# Varying an antibody Fv against ADP-ribosyl-(dinitrogen reductase) hydrolase

The target is ADP-ribosyl-(dinitrogen reductase) hydrolase from Xanthomonadaceae.

Target sequence: MAQIIISKEISRKLSSKHGVSEVDVHQCFANITGQLLVDLREEHKTDPRTIWFIAPTNKGRLLKVCYVPRGDFYIRTCYPPNDAEMAIYRKHGKPTDF

Starting Fv, with each chain numbered sequentially: VH: QVQLQESGPGLVAPSQSLSITCTVSGFSLSQNGINWVRQPPGKGLEWLGMINVLGQTIYNSALKSRLSISKDNSKSQVFLKMNSLHTDDTARYYCARRQYTSFGYWGQGTTVTVSS VL: DIVLTQSPASLSASVGETVTITCRASGNIGKSLAWYQQKQGKSPQLLVYYASKLADGVPSRFSGSGSGTQYSLKINSLQPDDFGSYYCQHKYTPEPTFGGGTKLEIK

Computed backbone of the complex, before any changes:
């Protein structure tokens, strides 16, 4: 079964830059209510491509989660989405909860 | 419109395995996870585990060694398996879908009695 | 892990009365708390999420409040359909747990 992998470096950056804990990331995975989207932007190209979604924490805080699937799910970042990201996710992710 | 329905064996002997199917309609398992909850007669609610959109599972740590949750998105079905049954596993078993990170949609539940 | 303690375990009240049910958490759960109603022989139904927000279709005579470790569900002007059991649930940790329940009976 695939695991969510958060390196110490990523965990520190999420906490210090975005106020996002590892618990928040796990909660977002538990709370997915829409499609997973592929990040097709050339400046953020990864191999394999980064997957992203928007989901709430259990307190209702909406976060964008980005990960790379290499058997396990390697977290790239997690932060509050801006209005453009919200609009894209509502249109293409079709979430049922927001 | 959103509906969940559990079906299970009714009566099961101790030491055997329990299998329950949750059939969903009005939403897709490719966009929504499912939680399992049980309620022994006259007692409270106990969360058993969940399976998310990605097929990742989290289990109640006290029951983890006996539980397995899986799904078939194409059949709109989620499966709960519990091994090594005891009589105190007698309960009504529910599947539920999240709404606002809480359990907003519930099946009607299916009763499983563990008895010789 | 986080333990939720509901009080009272049971209470009797008349139609038209106002009641308050409490849920105490063993640690701060940051408003990651829900309330459910369960009528005899029926499935639970979500009433309140994020501690104070009403689920769709829930009458405004229900209200949730609280923060930190202390949470309450208030039911104004009890109706016959309000009798049954009430459960709080936290989702602050990866294993969401329920309180022990409060049975609300007609007097």
């Amino acid at each position: 079964m695939a695991q969510i992998i958060i390196s110490k470096e990523i965990s520190r950056k999420l906490s210090s830059k975005h106020g996002v804990s590892e618990v928040d990331v796990h909660q977002c995975f538990a709370n997915i209510t829409g499609q997973l989207l592929v990040d097709l932007r050339e400046e953020h190209k990864t191999d394999p491509r980064t997957i992203w979604f928007i989901a709430p924490t259990n307190k209702g805080r909406l976060l964008k989660v980005c990960y790379v699937p290499r058997g396990d799910f390697y977290i790239r970042t997690c932060y509050p989405p801006n209005d453009a990201e919200m609009a894209i996710y509502r249109k293409h992710g079709k979430p049922t909860d927001f | 419109q959103v509906q969940l329905q559990e079906s299970g064996p009714g009566l099961v002997a101790p030491s055997q395995s329990l299998s329950i199917t949750c059939t969903v309609s009005g939403f897709s398992l490719s966009q929504n996870g499912i939680n399992w909850v049980r309620q022994p007669p006259g007692k409270g609610l106990e969360w058993l585990g969940m399976i998310n959109v990605l097929g990742q599972t989290i289990y109640n740590s006290a029951l983890k060694s006996r539980l397995s949750i899986s799904k078939d998105n194409s059949k709109s079905q989620v499966f709960l398996k519990m091994n090594s049954l005891h009589t105190d596993d007698t309960a009504r078993y529910y599947c539920a879908r999240r709404q606002y990170t809480s359990f907003g949609y519930w099946g009607q539940g299916t009763t499983v009695t563990v008895s010789s | 892990d986080i333990v939720l303690t509901q009080s009272p375990a049971s209470l009797s009240a008349s139609v038209g009365e106002t009641v308050t049910i409490t849920c105490r958490a063993s640690g701060n759960i940051g408003k990651s708390l829900a309330w459910y109603q369960q009528k005899q022989g029926k499935s639970p139904q979500l009433l309140v999420y994020y501690a104070s927000k009403l689920a769709d279709g829930v009458p405004s005579r229900f209200s949730g409040s609280g923060s930190g470790t202390q949470y309450s569900l208030k039911i104004n002007s009890l109706q016959p359909d309000d009798f049954g059991s009430y459960y709080c649930q936290h989702k602050y940790t990866p294993e969401p747990t329920f309180g022990g329940g409060t049975k609300l009976e007609i007097k």

All structures and binding effects here are computed predictions, not laboratory measurements.

## 1. VH and VL as above, with VL S32N

When you put VL S32N into the starting template, predicted affinity falls. In CDR-L1, Ser32 hydrogen-bonds to the backbone of target Asn58 and rests against that residue. Asparagine keeps the bond but not the packing, and VH Thr101 loses contact with target Asn31 and Asn58. VH Arg98 gains contact with target Asp97, apparently too little to compensate, so serine stays.

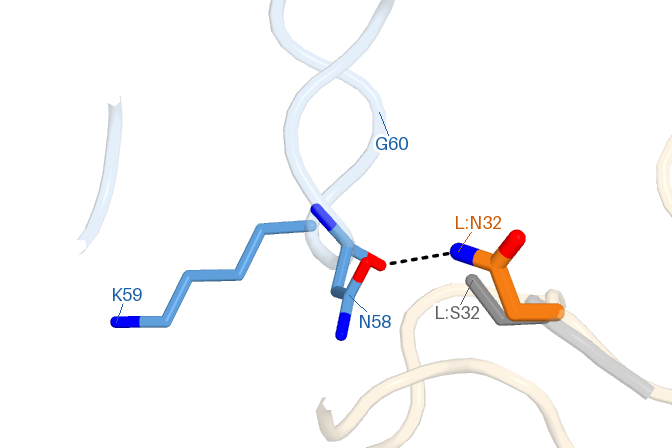
VL S32N beside target Asn58, Lys59 and Gly60 (blue), with the old side chain (gray) overlaid on the pose of the new one (orange). Dashes in these pictures mark polar contacts in a single prediction; the text counts only contacts that most of the models share.

## 2. VH G55D

With VH G55D in place, modelled binding stays about level. Gly55 in CDR-H2 has no lasting contact with the target, and aspartate only grazes target Met1. The position seems too peripheral for the charge to matter, and the template is unchanged.

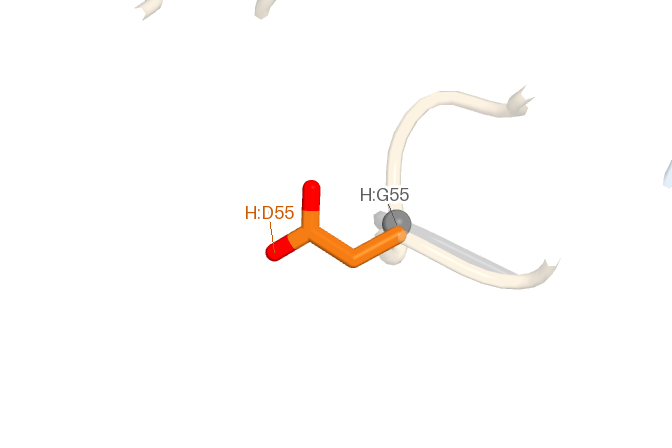
VH G55D, with no target residue near enough to show.

## 3. VH V53S

Judged against the template, the VH V53S variant's predicted hold is far looser. Val53 in CDR-H2 lies against target Ile32, a hydrophobic pairing that small, polar serine scarcely maintains. The main-chain hydrogen bond between VH Gln31 and target Gly34 also disappears, suggesting that valine steadies the neighboring loop's fit. Valine is retained.

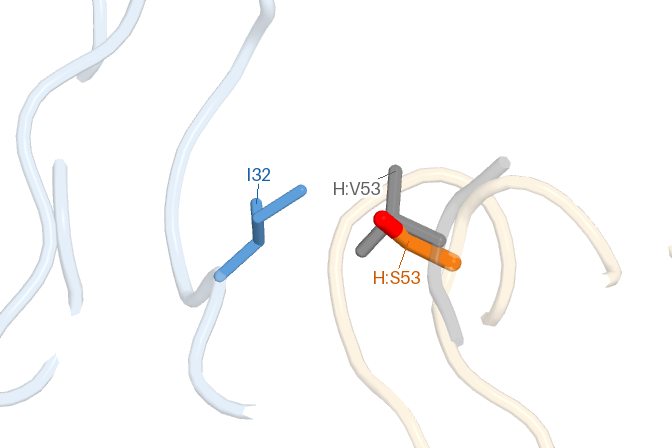
VH V53S beside target Ile32.

## 4. VH L54G + VL S32G + VL Y50F

For VH L54G + VL S32G + VL Y50F, the computed effect on binding is unfavorable. VH Leu54 nestles among target Phe29, Ile32, Leu36 and Phe73, whereas glycine only brushes Leu36. VL Gly32 gives up the hydrogen bond to target Asn58, and VH Asn32 loses its bond to target Thr96. VL Phe50 still covers target Lys59 and Gly60 and adds Asn58. Vacating the hydrophobic patch is a plausible cause, though no substitution is isolated. None is kept.

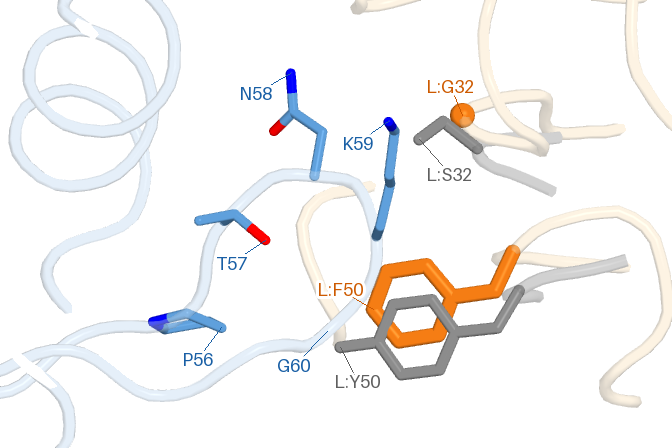
VL Y50F + VL S32G near target Pro56 through Gly60.

## 5. VL Y50N

When you put VL Y50N into the binder, expected affinity drops. The CDR-L2 tyrosine lies across target Lys59 and Gly60, while asparagine hardly reaches this loop. Contacts shift elsewhere too, with gains in CDR-H2 but loss of the backbone bond from VH Tyr100 to target Asp97. The ring probably supplies a broad surface that a short amide cannot, and it stays.

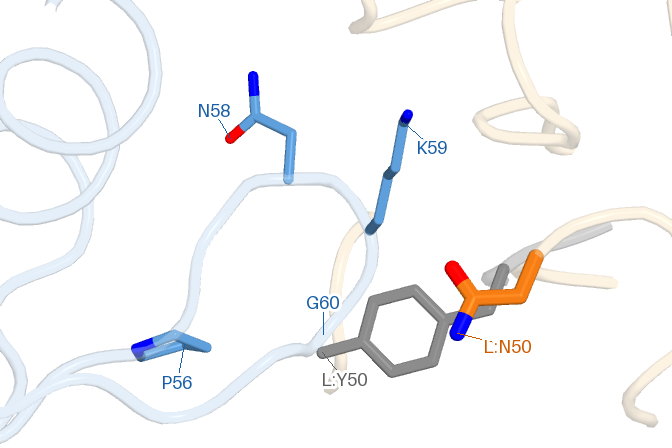
VL Y50N with target Pro56, Asn58, Lys59 and Gly60.

## 6. VH T57Q + VH R98Y + VL S32Y

With VH T57Q + VH R98Y + VL S32Y in place, predicted binding falls sharply. In the template, VH Thr57 only skims target Met1, but VH Arg98 hydrogen-bonds to target Ala30 and Asn31, and VL Ser32 to target Asn58. Bulky rings may crowd these polar sites, although the variant cannot be placed reliably enough to tell. It is set aside.

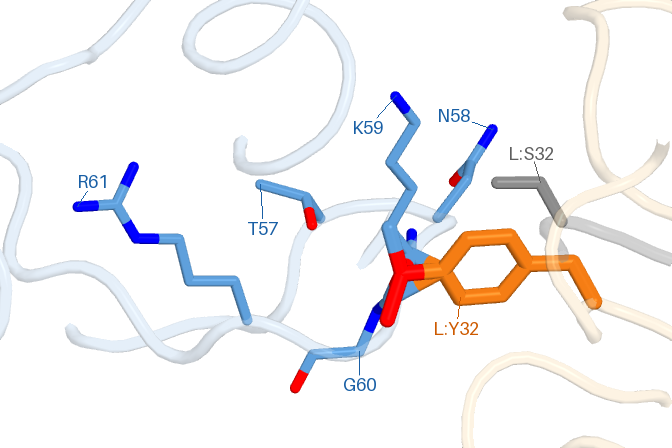
VL S32Y near target Thr57 through Arg61.

## 7. VH G33W

Compared with the template, the VH G33W variant has a much looser modelled hold. Gly33 in CDR-H1 sits just within reach of target Ile32. Tryptophan yields no trustworthy binding arrangement, possibly because there is no room for its indole ring. Glycine remains.

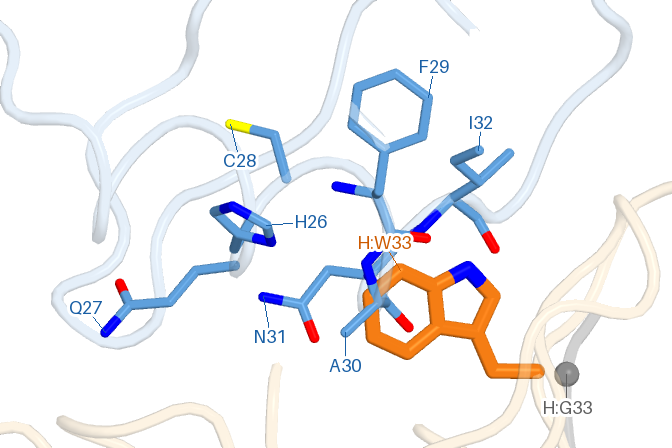
VH G33W overlaid on the template's pose, near target His26 through Ile32.

## 8. VH G33S

The predicted verdict on VH G33S is unfavorable. Serine adds a hydrogen bond to the backbone of target Ala30, but VH Gln31 and Asn32 lose theirs to target Gly34 and Thr96, respectively. Together with the tryptophan result, this suggests that even a small side chain disturbs CDR-H1, so the template keeps glycine.

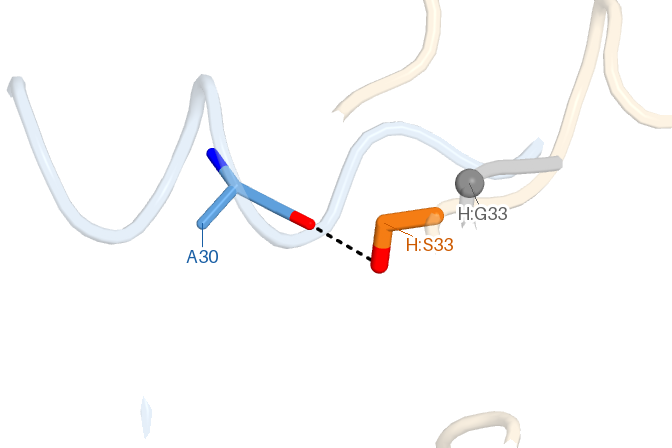
VH G33S beside target Ala30.

## 9. VH Q31D + VH N32I + VL S32R

When you introduce VH Q31D + VH N32I + VL S32R, computed affinity falls steeply. In the template, VH Gln31 bonds to the target backbone at Gly34, Gly93 and Lys94, VH Asn32 to target Thr96, and VL Ser32 to target Asn58. Aspartate and isoleucine lack the amides' hydrogen-bond donors, which may matter, but without a dependable pose the cause is unresolved. The variant is dropped.

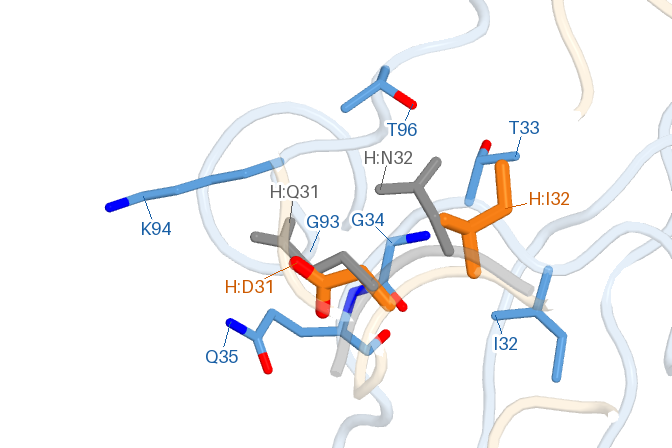
VH Q31D + VH N32I overlaid on the template's pose, near target Gly34, Gln35, Gly93, Lys94 and Thr96.

## 10. VL Y92D

With VL Y92D in place, predicted binding rises. Tyr92 in CDR-L3 leans on target Lys59, whereas aspartate forms a salt bridge with it and preserves the backbone hydrogen bond to target Gln27. Pairing with the lysine's charge appears to be worth more than packing against it here. This variant becomes the template.

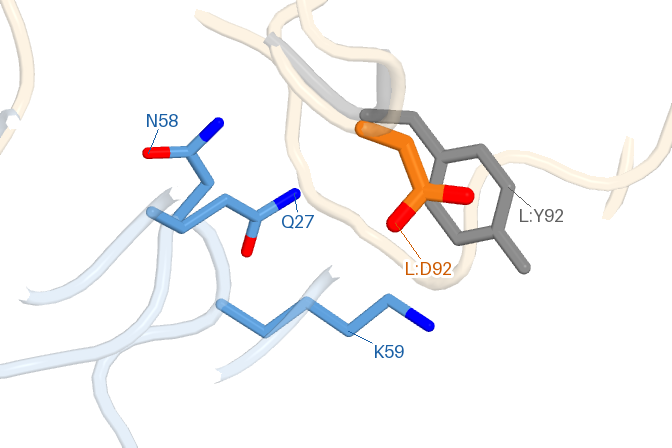
VL Y92D with target Gln27, Asn58 and Lys59.

## 11. VH L54K + VH R97N + VL Y50F

Against the new template, the expected hold of VH L54K + VH R97N + VL Y50F is far looser. VH Lys54 still meets target Leu36 and Phe73 but loses Phe29, and VH Asn97 gives up a faint contact with target Thr96. Hydrogen bonds from VH Asn52 to target Phe29 and VH Asn32 to target Thr96 vanish too. VL Phe50 packs as tyrosine does, so suspicion falls on the VH substitutions, particularly the charge in a hydrophobic patch. None carries forward.

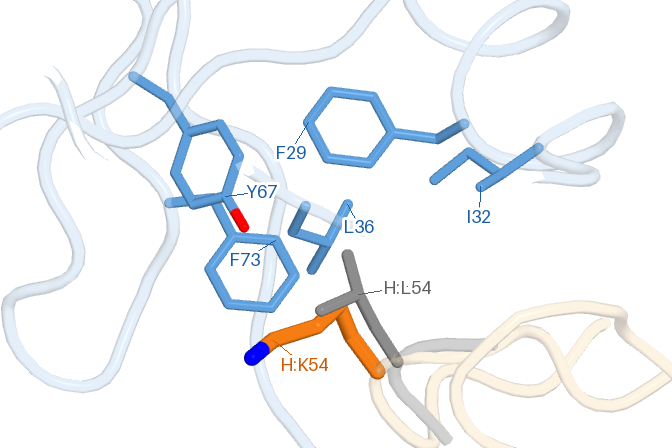
VH L54K among target Phe29, Ile32, Leu36, Tyr67 and Phe73.

## 12. VL K91D

For VL K91D, the computed call is strongly unfavorable. Lys91 in CDR-L3 lies along target Asn58 and bonds to it through its own backbone. The aspartate variant has no reliable pose. Its shorter reach, or repulsion from neighboring VL Asp92, could be responsible. Lysine stays.

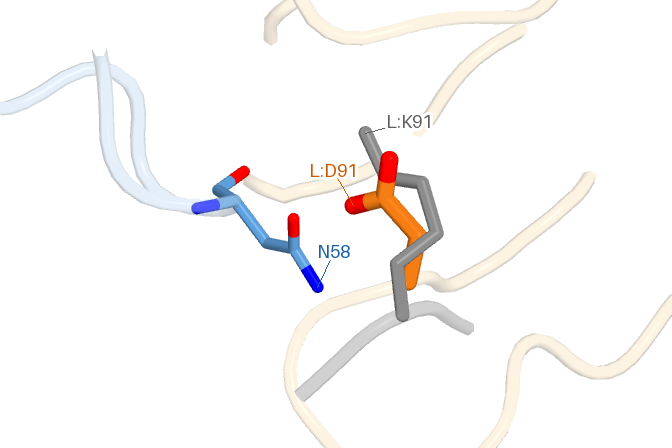
VL K91D beside target Asn58.

## 13. VH R98Q

When you put VH R98Q into the binder, modelled affinity rises. Both arginine and glutamine at this CDR-H3 position hydrogen-bond to target Asn31, and elsewhere VH Leu54 regains contact with target Ile32. The local contacts do not explain the gain, though a neutral amide may be easier to bury than a charge. Glutamine joins the template.

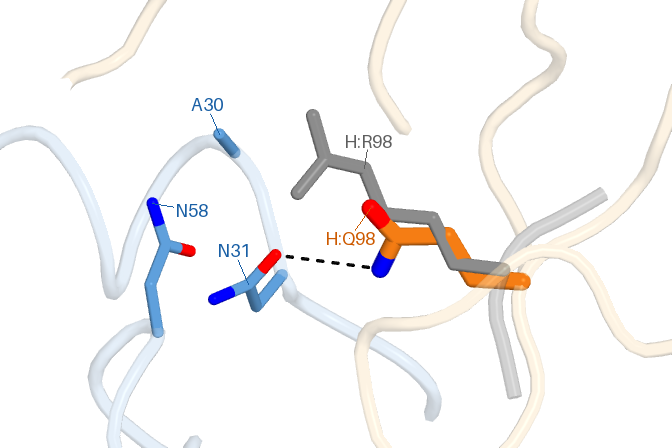
VH R98Q with target Ala30, Asn31 and Asn58.

## 14. VH Y100L

With VH Y100L in place, predicted binding falls. Leucine keeps this CDR-H3 position's backbone bond to target Asp97 and even adds packing there, but VH Thr101 parts from target Asn31. The contacts give no clear reason, although the ring may help shape the loop. Tyrosine is retained.

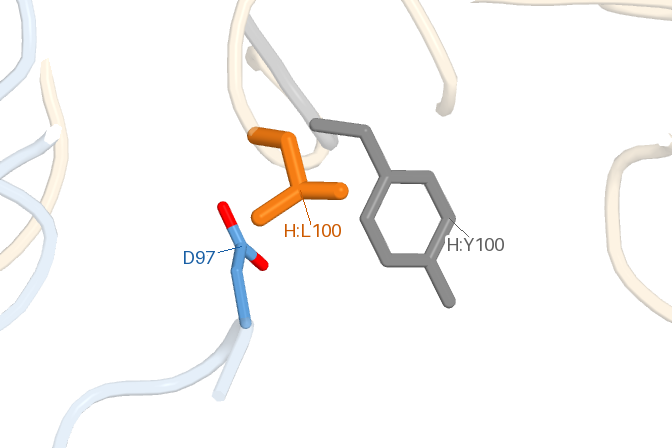
VH Y100L beside target Asp97.

## 15. VH S30T + VH Q99K + VL S32N

Judged against the template, VH S30T + VH Q99K + VL S32N has a firmer predicted hold. VH Ser30 only grazes target Gly34, whereas threonine hydrogen-bonds to target Gln35. VH Lys99, like glutamine, scarcely meets target Asp97, though their opposite charges may attract. VL Asn32 keeps serine's bond to target Asn58.

Elsewhere, VH Asn32, Arg97 and Tyr100 gain packing against target Thr33, Thr96 and Pro56, respectively, while contacts with target Gly93, Ile32 and Asn31 are shed. No single substitution can take the credit, and VL S32N alone is unfavorable in the starting design. All three are kept.

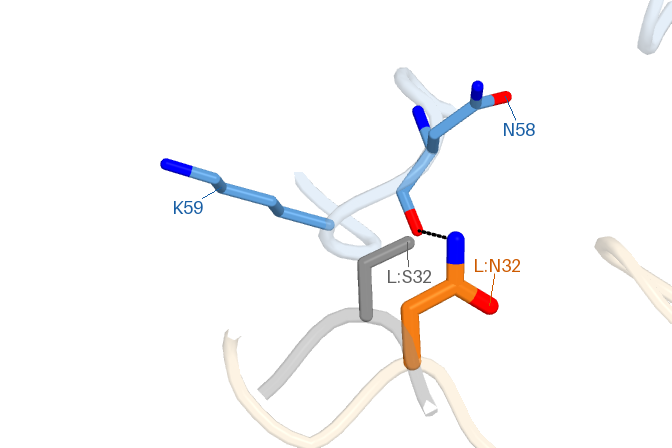
VL S32N beside target Asn58 and Lys59.

## What the predictions favor

The best design combines VH S30T + R98Q + Q99K with VL S32N + Y92D. It is predicted to bind far better than the starting Fv, and its interface is modelled with confidence.

Final sequence: VH: QVQLQESGPGLVAPSQSLSITCTVSGFSLTQNGINWVRQPPGKGLEWLGMINVLGQTIYNSALKSRLSISKDNSKSQVFLKMNSLHTDDTARYYCARQKYTSFGYWGQGTTVTVSS VL: DIVLTQSPASLSASVGETVTITCRASGNIGKNLAWYQQKQGKSPQLLVYYASKLADGVPSRFSGSGSGTQYSLKINSLQPDDFGSYYCQHKDTPEPTFGGGTKLEIK

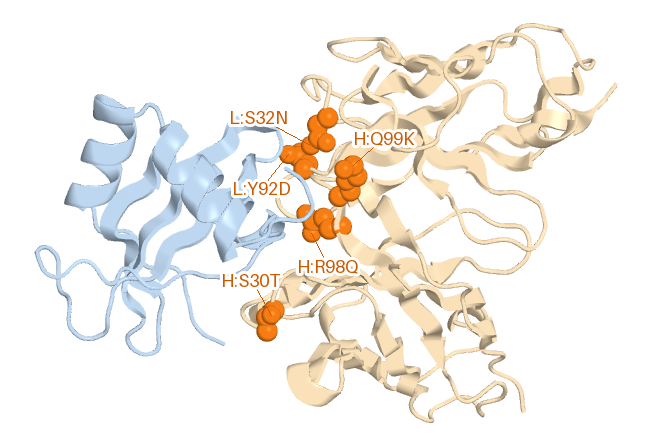
The final complex, with the target pale blue, the binder pale orange and the substituted side chains as orange spheres.

The predictions favor a hydrophobic anchor in CDR-H2, with VH Val53 against target Ile32 and VH Leu54 among target Phe29, Leu36 and Phe73. Around it they favor neutral hydrogen-bonding residues: VH Thr30, Gln31 and Asn32 facing target Gln35, Gly34 and Thr96, and VH Gln98 facing target Ala30 and Asn31. Aromatic rings are preferred at VH position 100 and at VL position 50, which covers target Lys59 and Gly60.

In CDR-L3, the favored pair is Lys91 and Asp92. Neither shows a steady target contact in the final model, however, so the salt bridge to target Lys59 may depend on context.

The changes to avoid are adding a side chain at VH Gly33, making the CDR-H2 anchor smaller or polar, and placing an acid at VL position 91. Large residues at VL position 32 also look risky, though they appear only alongside other substitutions.